# Designing a minibinder against a DUF861 protein

The target was a DUF861 domain-containing protein from Gammaproteobacteria, possibly represented by just one domain. Its site was a surface of strands and loops mixing acidic, aromatic and aliphatic side chains.

Target sequence: MRKAIVAALVFGVTFACSAAEHPVLMRGALLNGEIFADPRAESLDETSASGTVGARDLVVHESDDGCLQTGVYETGRNRYQVDEPYEHDEFMYFLQGGVTLSSGDGTVIEAVAGDGVLVPKGWTGTWDSAGYRKLYVIYDCPD

The starting binder had 80 residues, forming three helices and a short C-terminal tail: SPKSLEEIQVETAAIIAELKAAVKAGEPEPQQKAREATEEVERIHDQYERDRGASELGKQLRKYNRAQLRLVSFRIQSLR

Computed backbone of the complex, before any changes:
């Protein structure tokens, strides 16, 4: 690799360390789904109470310490009962579609395209969506 | 005989790769699989440190493996 690598060599083993960081652009014109043409994009199945649908995930950044992940995600109909506290903070900006989130205190929000949503670590409730494409940022840094 | 740092790097990388493949394939109980992979990777590092002591390279490998496991956990969450 040509960027600076802080790696230790032991017995021919190389640990890849991050190169110098630089800004990462997710072009707005590609957020209609064309961004998934990036060869890093993955096709996968998502299974929920609504059954199984095809999904696409493009992770555009993962921090070296593993605490931060951001990217673009697209899926179809899904529904989850979130009974165990959510393990991460997650910010989402909906590019298409959206979600209805219902909390135990009776609060219900409905997010649509153009909305941002933060699901805080520790949240429980119901996630119900007819499908969406979102930008996401996930954060958790355990002690 | 005690394993080398290179041997545990290969072994722990294989465990993490298997978890990533299982998550991508939509195999059941991904949170349990992630816990099991994490426990096994930690067990390997604990044994290495008992056999050969702590070292800067060993600590860096351990931090790297923990970061990779955490990033897989994020992908499990983003699949919901």
């Amino acid at each position: 690799m040509r960027k600076a690598i802080v790696a230790a060599l032991v017995f021919g083993v190389t640990f890849a360390c991050s190169a110098a960081e630089h800004p990462v652009l997710m072009r707005g014109a590609l957020l209609n789904g064309e961004i998934f043409a990036d060869p890093r994009a993955e096709s996968l199945d998502e299974t929920s109470a609504s059954g199984t649908v095809g999904a696409r995930d493009l992770v555009v950044h993962e921090s070296d310490d593993g605490c931060l992940q951001t990217g673009v995600y697209e899926t179809g109909r899904n529904r989850y009962q979130v009974d165990e506290p959510y393990e991460h903070d997650e910010f989402m900006y909906f590019l298409q579609g959206g979600v209805t989130l219902s909390s135990g205190d009776g609060t219900v929000i409905e997010a649509v395209a153009g909305d941002g949503v933060l699901v805080p670590k520790g949240w429980t409730g119901t996630w119900d969506s007819a499908g969406y494409r979102k930008l996401y940022v996930i954060y958790d840094c355990p002690d | 005989s005690p394993k080398s740092l290179e041997e545990i790097q290969v072994e722990t990388a294989a465990i993490i790769a298997e978890l990533k493949a299982a998550v991508k394939a939509g195999e059941p109980e991904p949170q349990q699989k992630a816990r099991e992979a994490t426990e096994e990777v930690e067990r390997i590092h604990d044994q290495y440190e008992r056999d050969r002591g702590a070292s800067e390279l060993g600590k860096q490998l351990r931090k790297y493996n923990r970061a990779q496991l955490r990033l897989v956990s994020f992908r499990i969450q983003s699949l919901r």

Helix 3 and the tail lay against the site, while helix 1 touched the target's hydrophobic N-terminal stretch. Every structure and binding effect described here was computed, not measured in a laboratory. Each candidate carried one or more binder mutations and was compared with the running best, initially the starting design.

## Helix 3 and the tail

The first candidate, Gln60Asn/Ala67Met/Gln77Asn, was predicted to bind worse. Of these helix 3 residues, Gln60 had made no steady contact, Ala67 had packed on target Asp65, and Gln77 had grazed target Tyr86 and His88. The candidate could not be placed reliably, leaving the cause open.

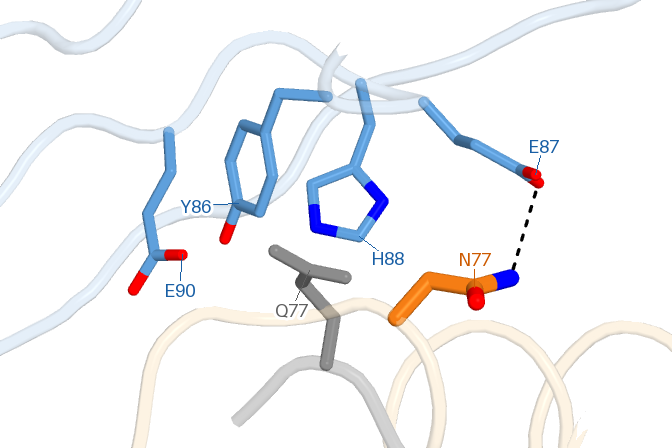
Gln77Asn beside target Tyr86, Glu87, His88 and Glu90, with the old side chain gray, the new one orange and target residues blue. Throughout, dashed lines are the polar contacts of just the one model drawn; the description keeps to bonds found in a majority of the models.

Arg70Gln, in helix 3, left predicted affinity essentially unchanged. Arginine had hydrogen-bonded to the backbone of target Asp65. Glutamine bonded instead to the backbone of target Gly66 and Asp140, and still packed on Pro142. Backbone groups can partner neutral side chains, so a positive charge seemed dispensable here. The mutation was not kept.

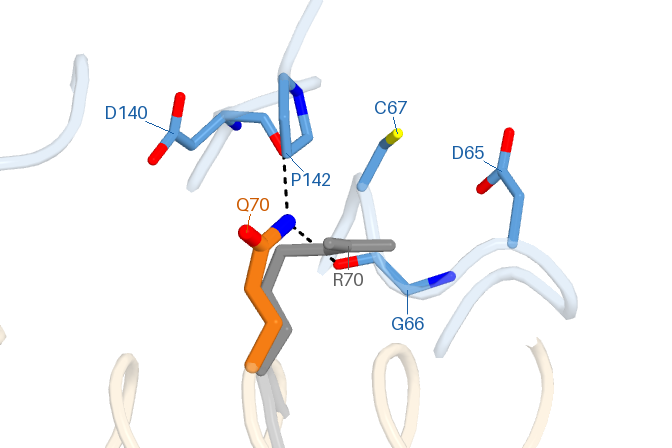
Arg70Gln with target Asp65, Gly66, Asp140 and Pro142.

With Leu79Asp, in the tail, predicted affinity decreased sharply. Leucine had held no steady contact, and the candidate had no dependable pose, so contacts did not explain the loss. Possibly a carboxylate was unwelcome near the target's hydrophobic Leu44 and acidic Glu46.

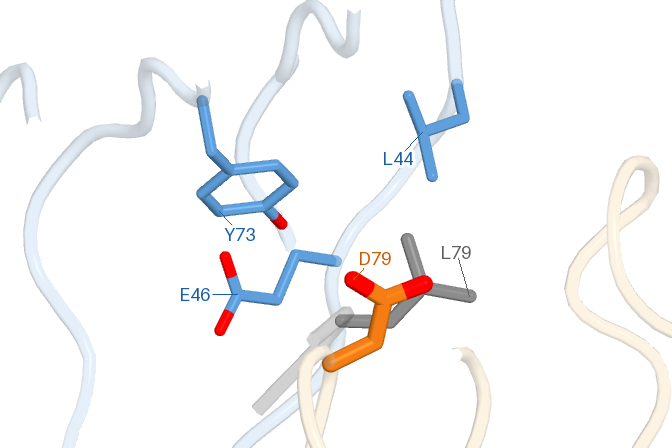
Leu79Asp laid onto the earlier pose, near target Leu44, Glu46 and Tyr73.

Leu5Met/Gln9His/Arg70Glu was predicted to bind much worse. In helix 1, Leu5 and Gln9 had rested on target Val10 and Val13, and no convincing complex formed after the change. Unlike glutamine, Glu70 could not donate side-chain hydrogen bonds and might have repelled target Asp65 and Asp140, although its effect was not isolated.

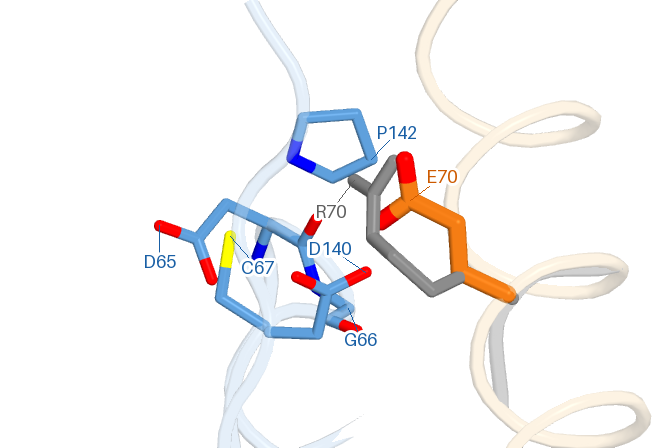
Arg70Glu laid onto the earlier pose, near target Asp65, Asp140 and Pro142.

A large decrease in predicted affinity followed Glu6Lys/Ser73Asn/Arg75Glu. Glu6 in helix 1 had only brushed target Val10, and Ser73 in helix 3 had no steady partner. Nearby Arg75, however, had formed salt bridges with target Glu42 and Asp57. The new pose was uncertain, but reversing that charge was the likeliest cause.

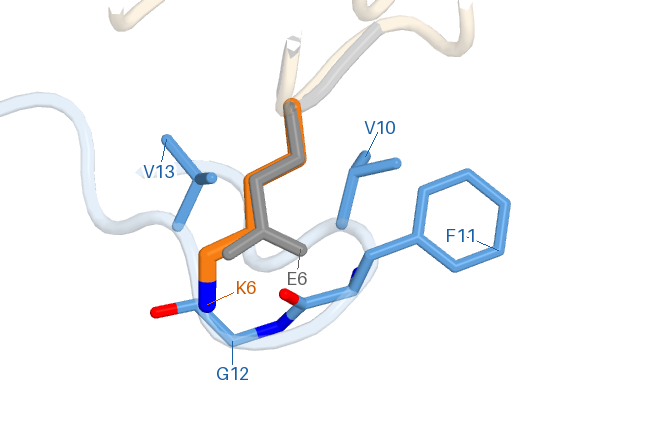
Glu6Lys laid onto the earlier pose, beside target Val10, Phe11 and Val13.

Glu6Lys/Gln60Arg/Arg80Leu was also predicted to bind far worse. Only the terminal Arg80 had been firmly engaged, packing on target Tyr80 and bonding through its backbone to Tyr132. Losing its side chain may have mattered, but with no trustworthy pose, the mutations could not be told apart.

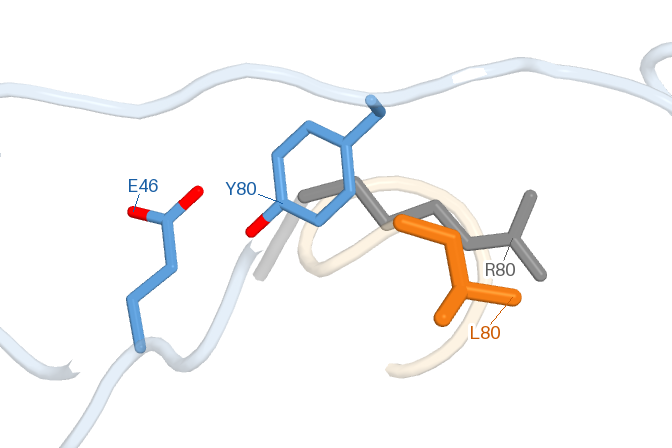
Arg80Leu with target Glu46 and Tyr80.

Arg75Thr alone decreased predicted affinity greatly. The salt bridges to target Glu42 and Asp57 required a long, positive side chain, and threonine is short and neutral. No well-defined complex remained. Since removing the arginine was enough, without reversing its charge, those bridges probably anchored helix 3.

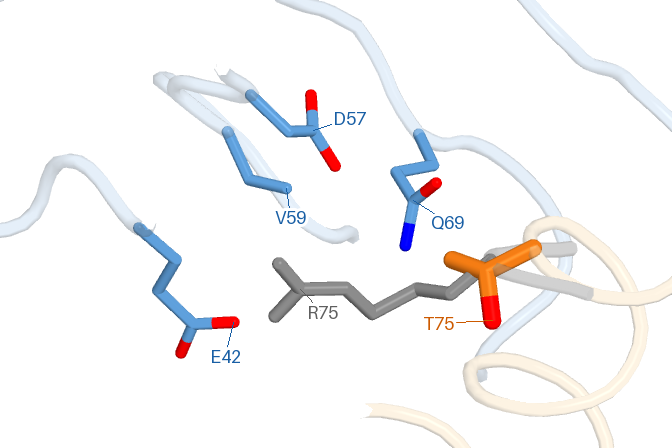
Arg75Thr laid onto the earlier pose, near target Glu42, Asp57 and Val59.

For Ser4Gly/Arg75Glu/Arg80His, predicted affinity again fell steeply. Ser4, in the N-terminal loop, had no steady contact, whereas both arginines had engaged the target. The candidate found no reliable placement. Losing Arg75 could have sufficed, so little was learned about His80.

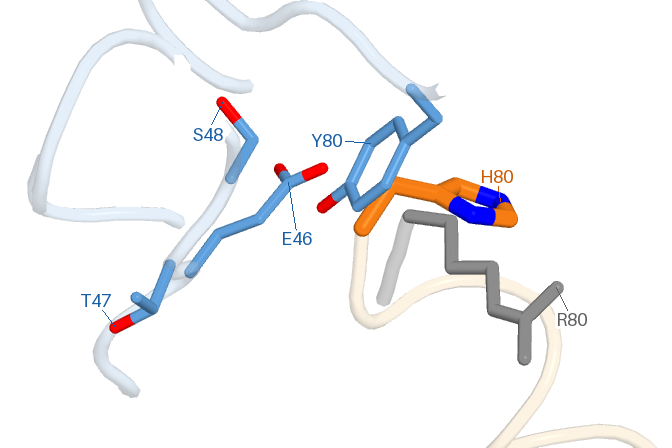
Arg80His laid onto the earlier pose, near target Glu46 and Tyr80.

## The three helices and the rim of the site

Gln31Ile/Phe74Ala/Gln77Glu was predicted to bind about as well as the running best. Phe74 in helix 3 had packed among target Cys67, Leu68, Gln69, His88, Ile138 and Asp140, whereas alanine reached only His88. Meanwhile, Ile31 in helix 2 gained packing on target Glu84, Glu77 engaged target Tyr86, Glu87 and His88, and binder Arg35 formed salt bridges with target Glu84 and Glu87. Gains along this loop may have offset the missing ring. The candidate was not adopted.

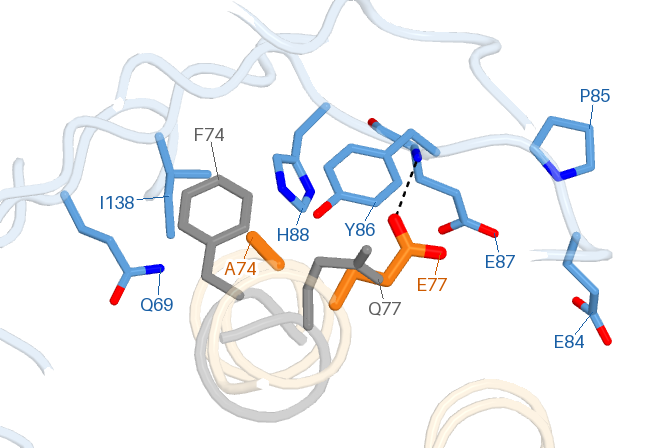
Phe74Ala and Gln77Glu with target Gln69, Tyr86, Glu87, His88 and Ile138.

Lys24Pro, in helix 1, brought a large decrease in predicted affinity. Lysine had made only glancing contact with target Glu42 and Leu44, too little to explain why no credible pose survived. Proline lacks a backbone NH and restricts the chain, so it may have distorted the helix.

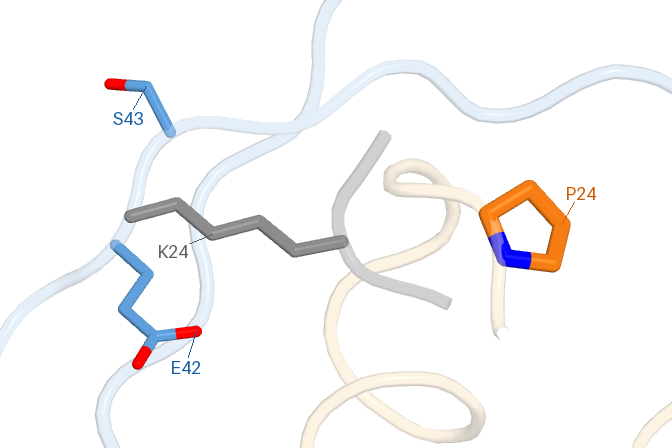
Lys24Pro laid onto the earlier pose, beside target Glu42 and Ser43.

Arg70Lys/Ser73Gly/Arg80Gly was predicted to bind worse. The pose shifted, and Lys70 traded the backbone bond to target Asp65 for a backbone bond and salt bridge to Asp140. Gly73 just grazed target His88. Gly80 kept the bond to target Tyr132 but lost the packing on Tyr80. That loss, or glycine's flexibility in helix 3, may have outweighed the new salt bridge.

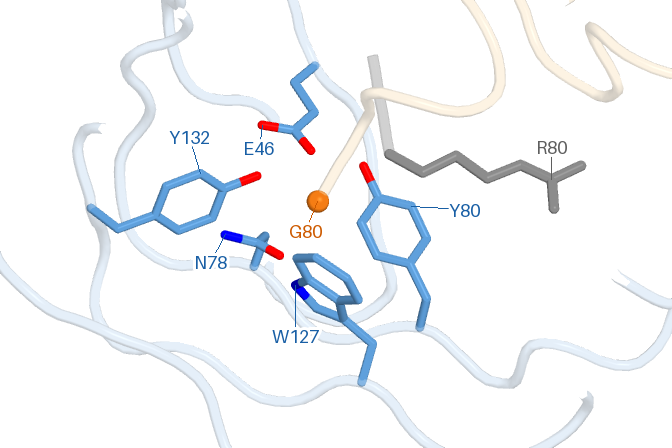
Arg80Gly with target Tyr80, Trp127 and Tyr132.

Gln9Asp/Gln31Arg/Leu79Met was predicted to bind much better and became the running best. The pose shifted, and two positions without steady partners joined the interface. Arg31 formed salt bridges with target Glu84 and Glu87 and hydrogen bonds to the backbone of Glu84 and Pro85. Met79 packed on target Leu44 and Tyr73. Asp9 gave up the packing on target Val13 and only skimmed Leu9.

Binder Arg35 also paired with target Glu84, and binder Ser73 bonded to target Glu87 and His88. A positive side chain on an acidic loop and a flexible hydrophobic one on a nonpolar patch both made chemical sense, but no mutation could be credited individually.

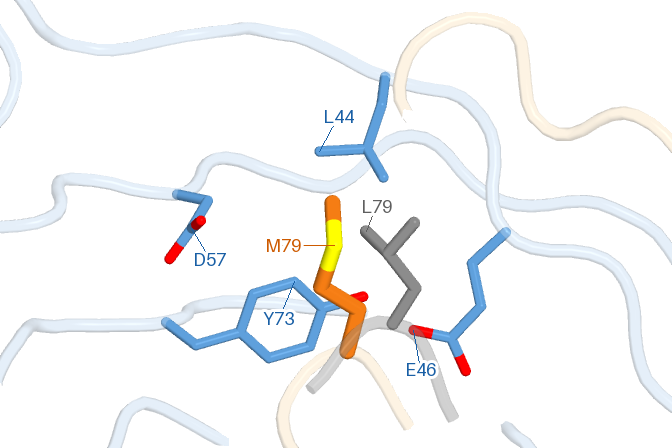
Leu79Met with target Leu44, Asp57 and Tyr73.

Predicted affinity increased further with Leu57Glu, in helix 3, which was carried forward. Leucine had packed on target Leu9, while glutamate made no steady contact, so new contacts at this position did not explain the gain. Perhaps touching the target's N-terminal stretch had competed with a good fit at the main site.

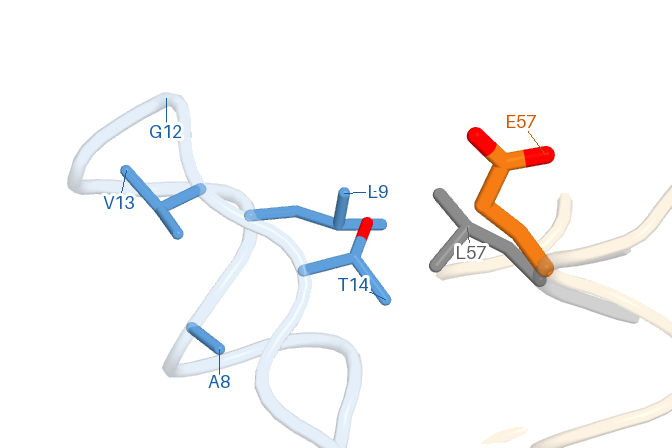
Leu57Glu beside target Ala8, Leu9 and Val13.

## The target's strands and the helices facing them

Glu57Leu/Phe74Leu/Met79Leu was predicted to bind far worse than the new running best. Leu57 returned to target Leu9, undoing the previous step. Leu74 kept much of the ring's packing but no longer reached target Cys67 or Asp140. Leu79, like methionine, packed on target Leu44, Asp57 and Tyr73. The reversion at 57 probably contributed, and a looser fit at 74 may have added to it.

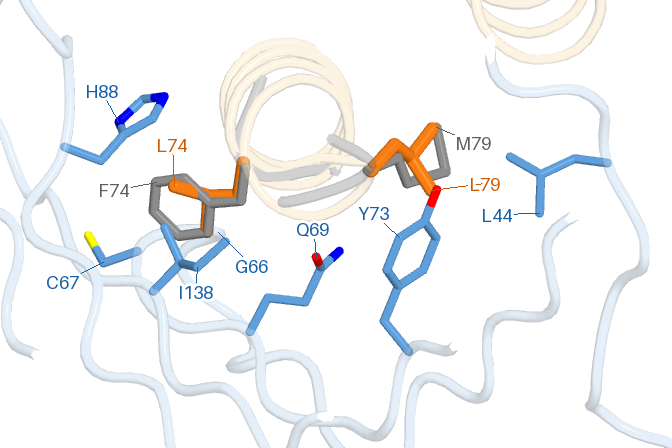
Phe74Leu and Met79Leu with target Leu44, Cys67, Tyr73, His88 and Ile138.

Gln77Lys caused a steep decrease in predicted affinity. In the running best, glutamine packed on target Tyr86 and His88 and hydrogen-bonded to Glu90 and the backbone of Glu87 and His88. Lysine instead formed a salt bridge with target Asp57 and bonded to Gln69 and Tyr136 in a shifted pose. Binder Arg31 and Ser73 also lost hydrogen bonds. The new bridge apparently could not repay the disrupted network along the target's loop.

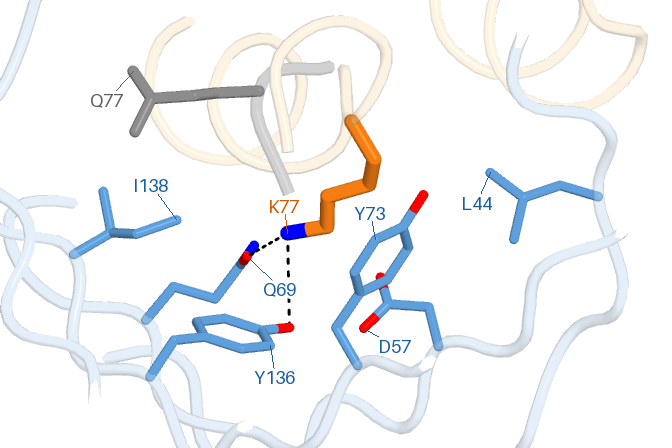
Gln77Lys with target Asp57, Gln69, Tyr73 and Tyr136, the old binder laid onto the new pose.

Ala67Met/Leu71Glu/Arg80Ile was predicted to bind much worse. Met67 packed on target Gly66, which alanine had merely brushed. In helix 3, Leu71 had packed on target Glu62 and Gly66, and Glu71 now put like charges together at Glu62. Ile80 kept the packing on target Tyr80 but lost Trp127 and the bonds to Asn78 and Tyr132. Repulsion and a looser tail were both plausible causes.

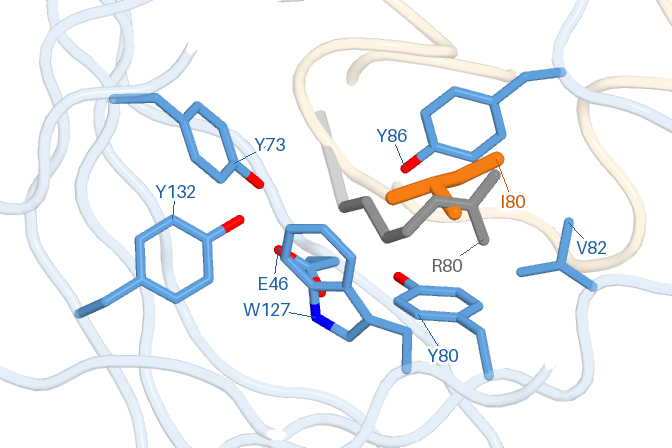
Arg80Ile with target Tyr80, Tyr86, Trp127 and Tyr132.

Leu71Phe decreased predicted affinity. The ring packed on target Glu62, Ser63, Gly66 and Gln69, but the backbone hydrogen bond to Gln69 disappeared. Binder Arg35 also lost its salt bridge with target Glu84. The extra bulk may have nudged the helix out of its preferred seat.

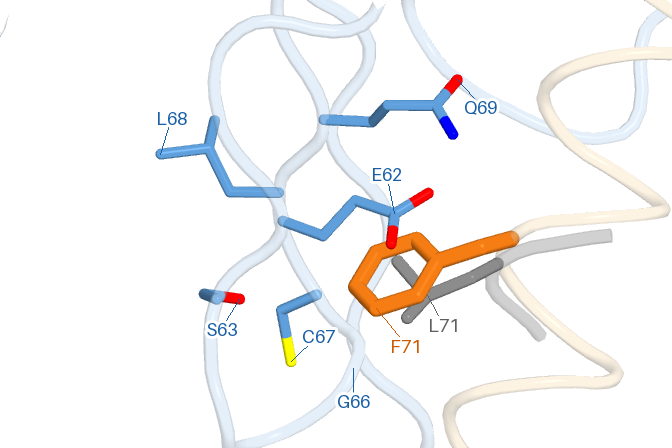
Leu71Phe with target Glu62, Ser63, Gly66 and Gln69.

With Phe74Tyr, the binder was predicted to bind far worse. Tyrosine kept all of phenylalanine's packing partners and added hydrogen bonds to the backbone of target Gly66, Cys67 and Asp140, so the contacts alone did not explain the result. Crowding, or the cost of stripping water from the hydroxyl, may have outweighed those bonds.

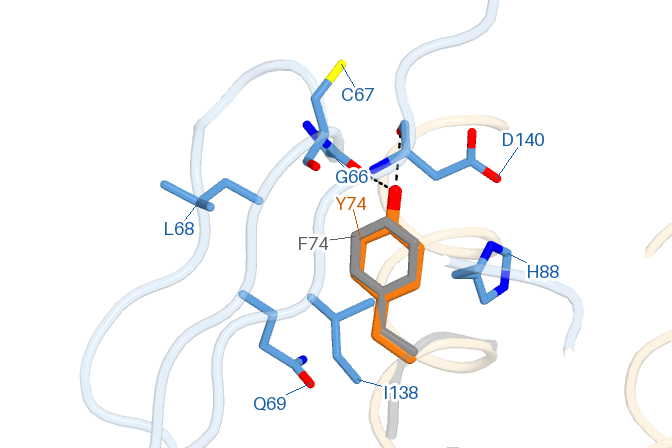
Phe74Tyr with target Gly66, Cys67, His88, Ile138 and Asp140.

Glu6Met, in helix 1, made no appreciable difference to predicted affinity and was not kept. Neither side chain held a steady target contact, consistent with a position outside the interface.

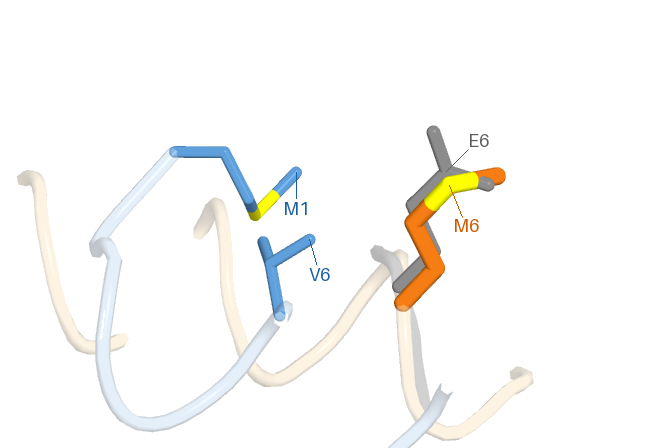
Glu6Met near target Met1 and Val6.

## What this target wants from a binder

The overall best design carried Gln9Asp/Gln31Arg/Leu57Glu/Leu79Met. It was predicted to bind far better than the start, with a confidently modelled interface.

Final sequence: SPKSLEEIDVETAAIIAELKAAVKAGEPEPRQKAREATEEVERIHDQYERDRGASEEGKQLRKYNRAQLRLVSFRIQSMR

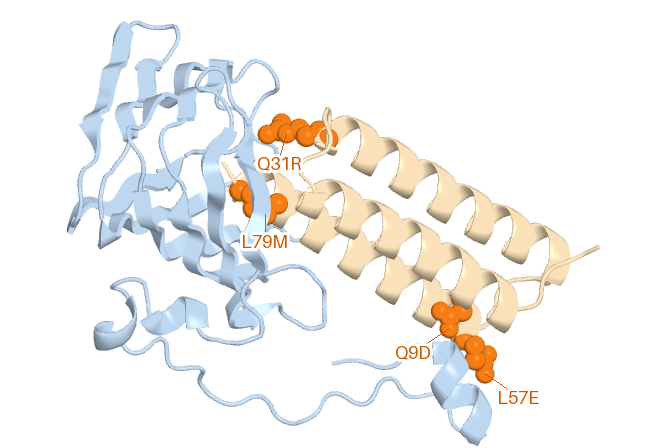
The final complex, with the target pale blue, the binder pale orange and side chains differing from the start as orange spheres.

The predictions favored an interface carried by the end of helix 3 and the tail. Position 75 called for a long, positive side chain facing target Glu42 and Asp57. Position 74 suited phenylalanine, packed among target Leu68, His88 and Ile138, although alanine was tolerated alongside new contacts elsewhere. Leucine fitted best at 71 and glutamine at 77, where it tied into the target's loop at Glu87 and His88. Position 70 accepted arginine or glutamine as a hydrogen-bond donor to the target backbone.

Mostly on evidence from combined mutations, the predictions also favored hydrophobic methionine at 79 against target Leu44 and Tyr73, arginine at 80 against target Tyr80 and Trp127, and arginine at 31 joining Arg35 at the acidic loop around target Glu84. At 57, glutamate was preferred to leucine despite making no steady contact.

The predictions disfavored losing Arg75, proline at 24, aspartate at 79, lysine at 77, phenylalanine at 71 and tyrosine at 74. Glutamate at 70 or 71, beside the target's own acids, was also suspect. Extra contacts did not reliably raise predicted affinity, so each was best weighed against the interactions it displaced.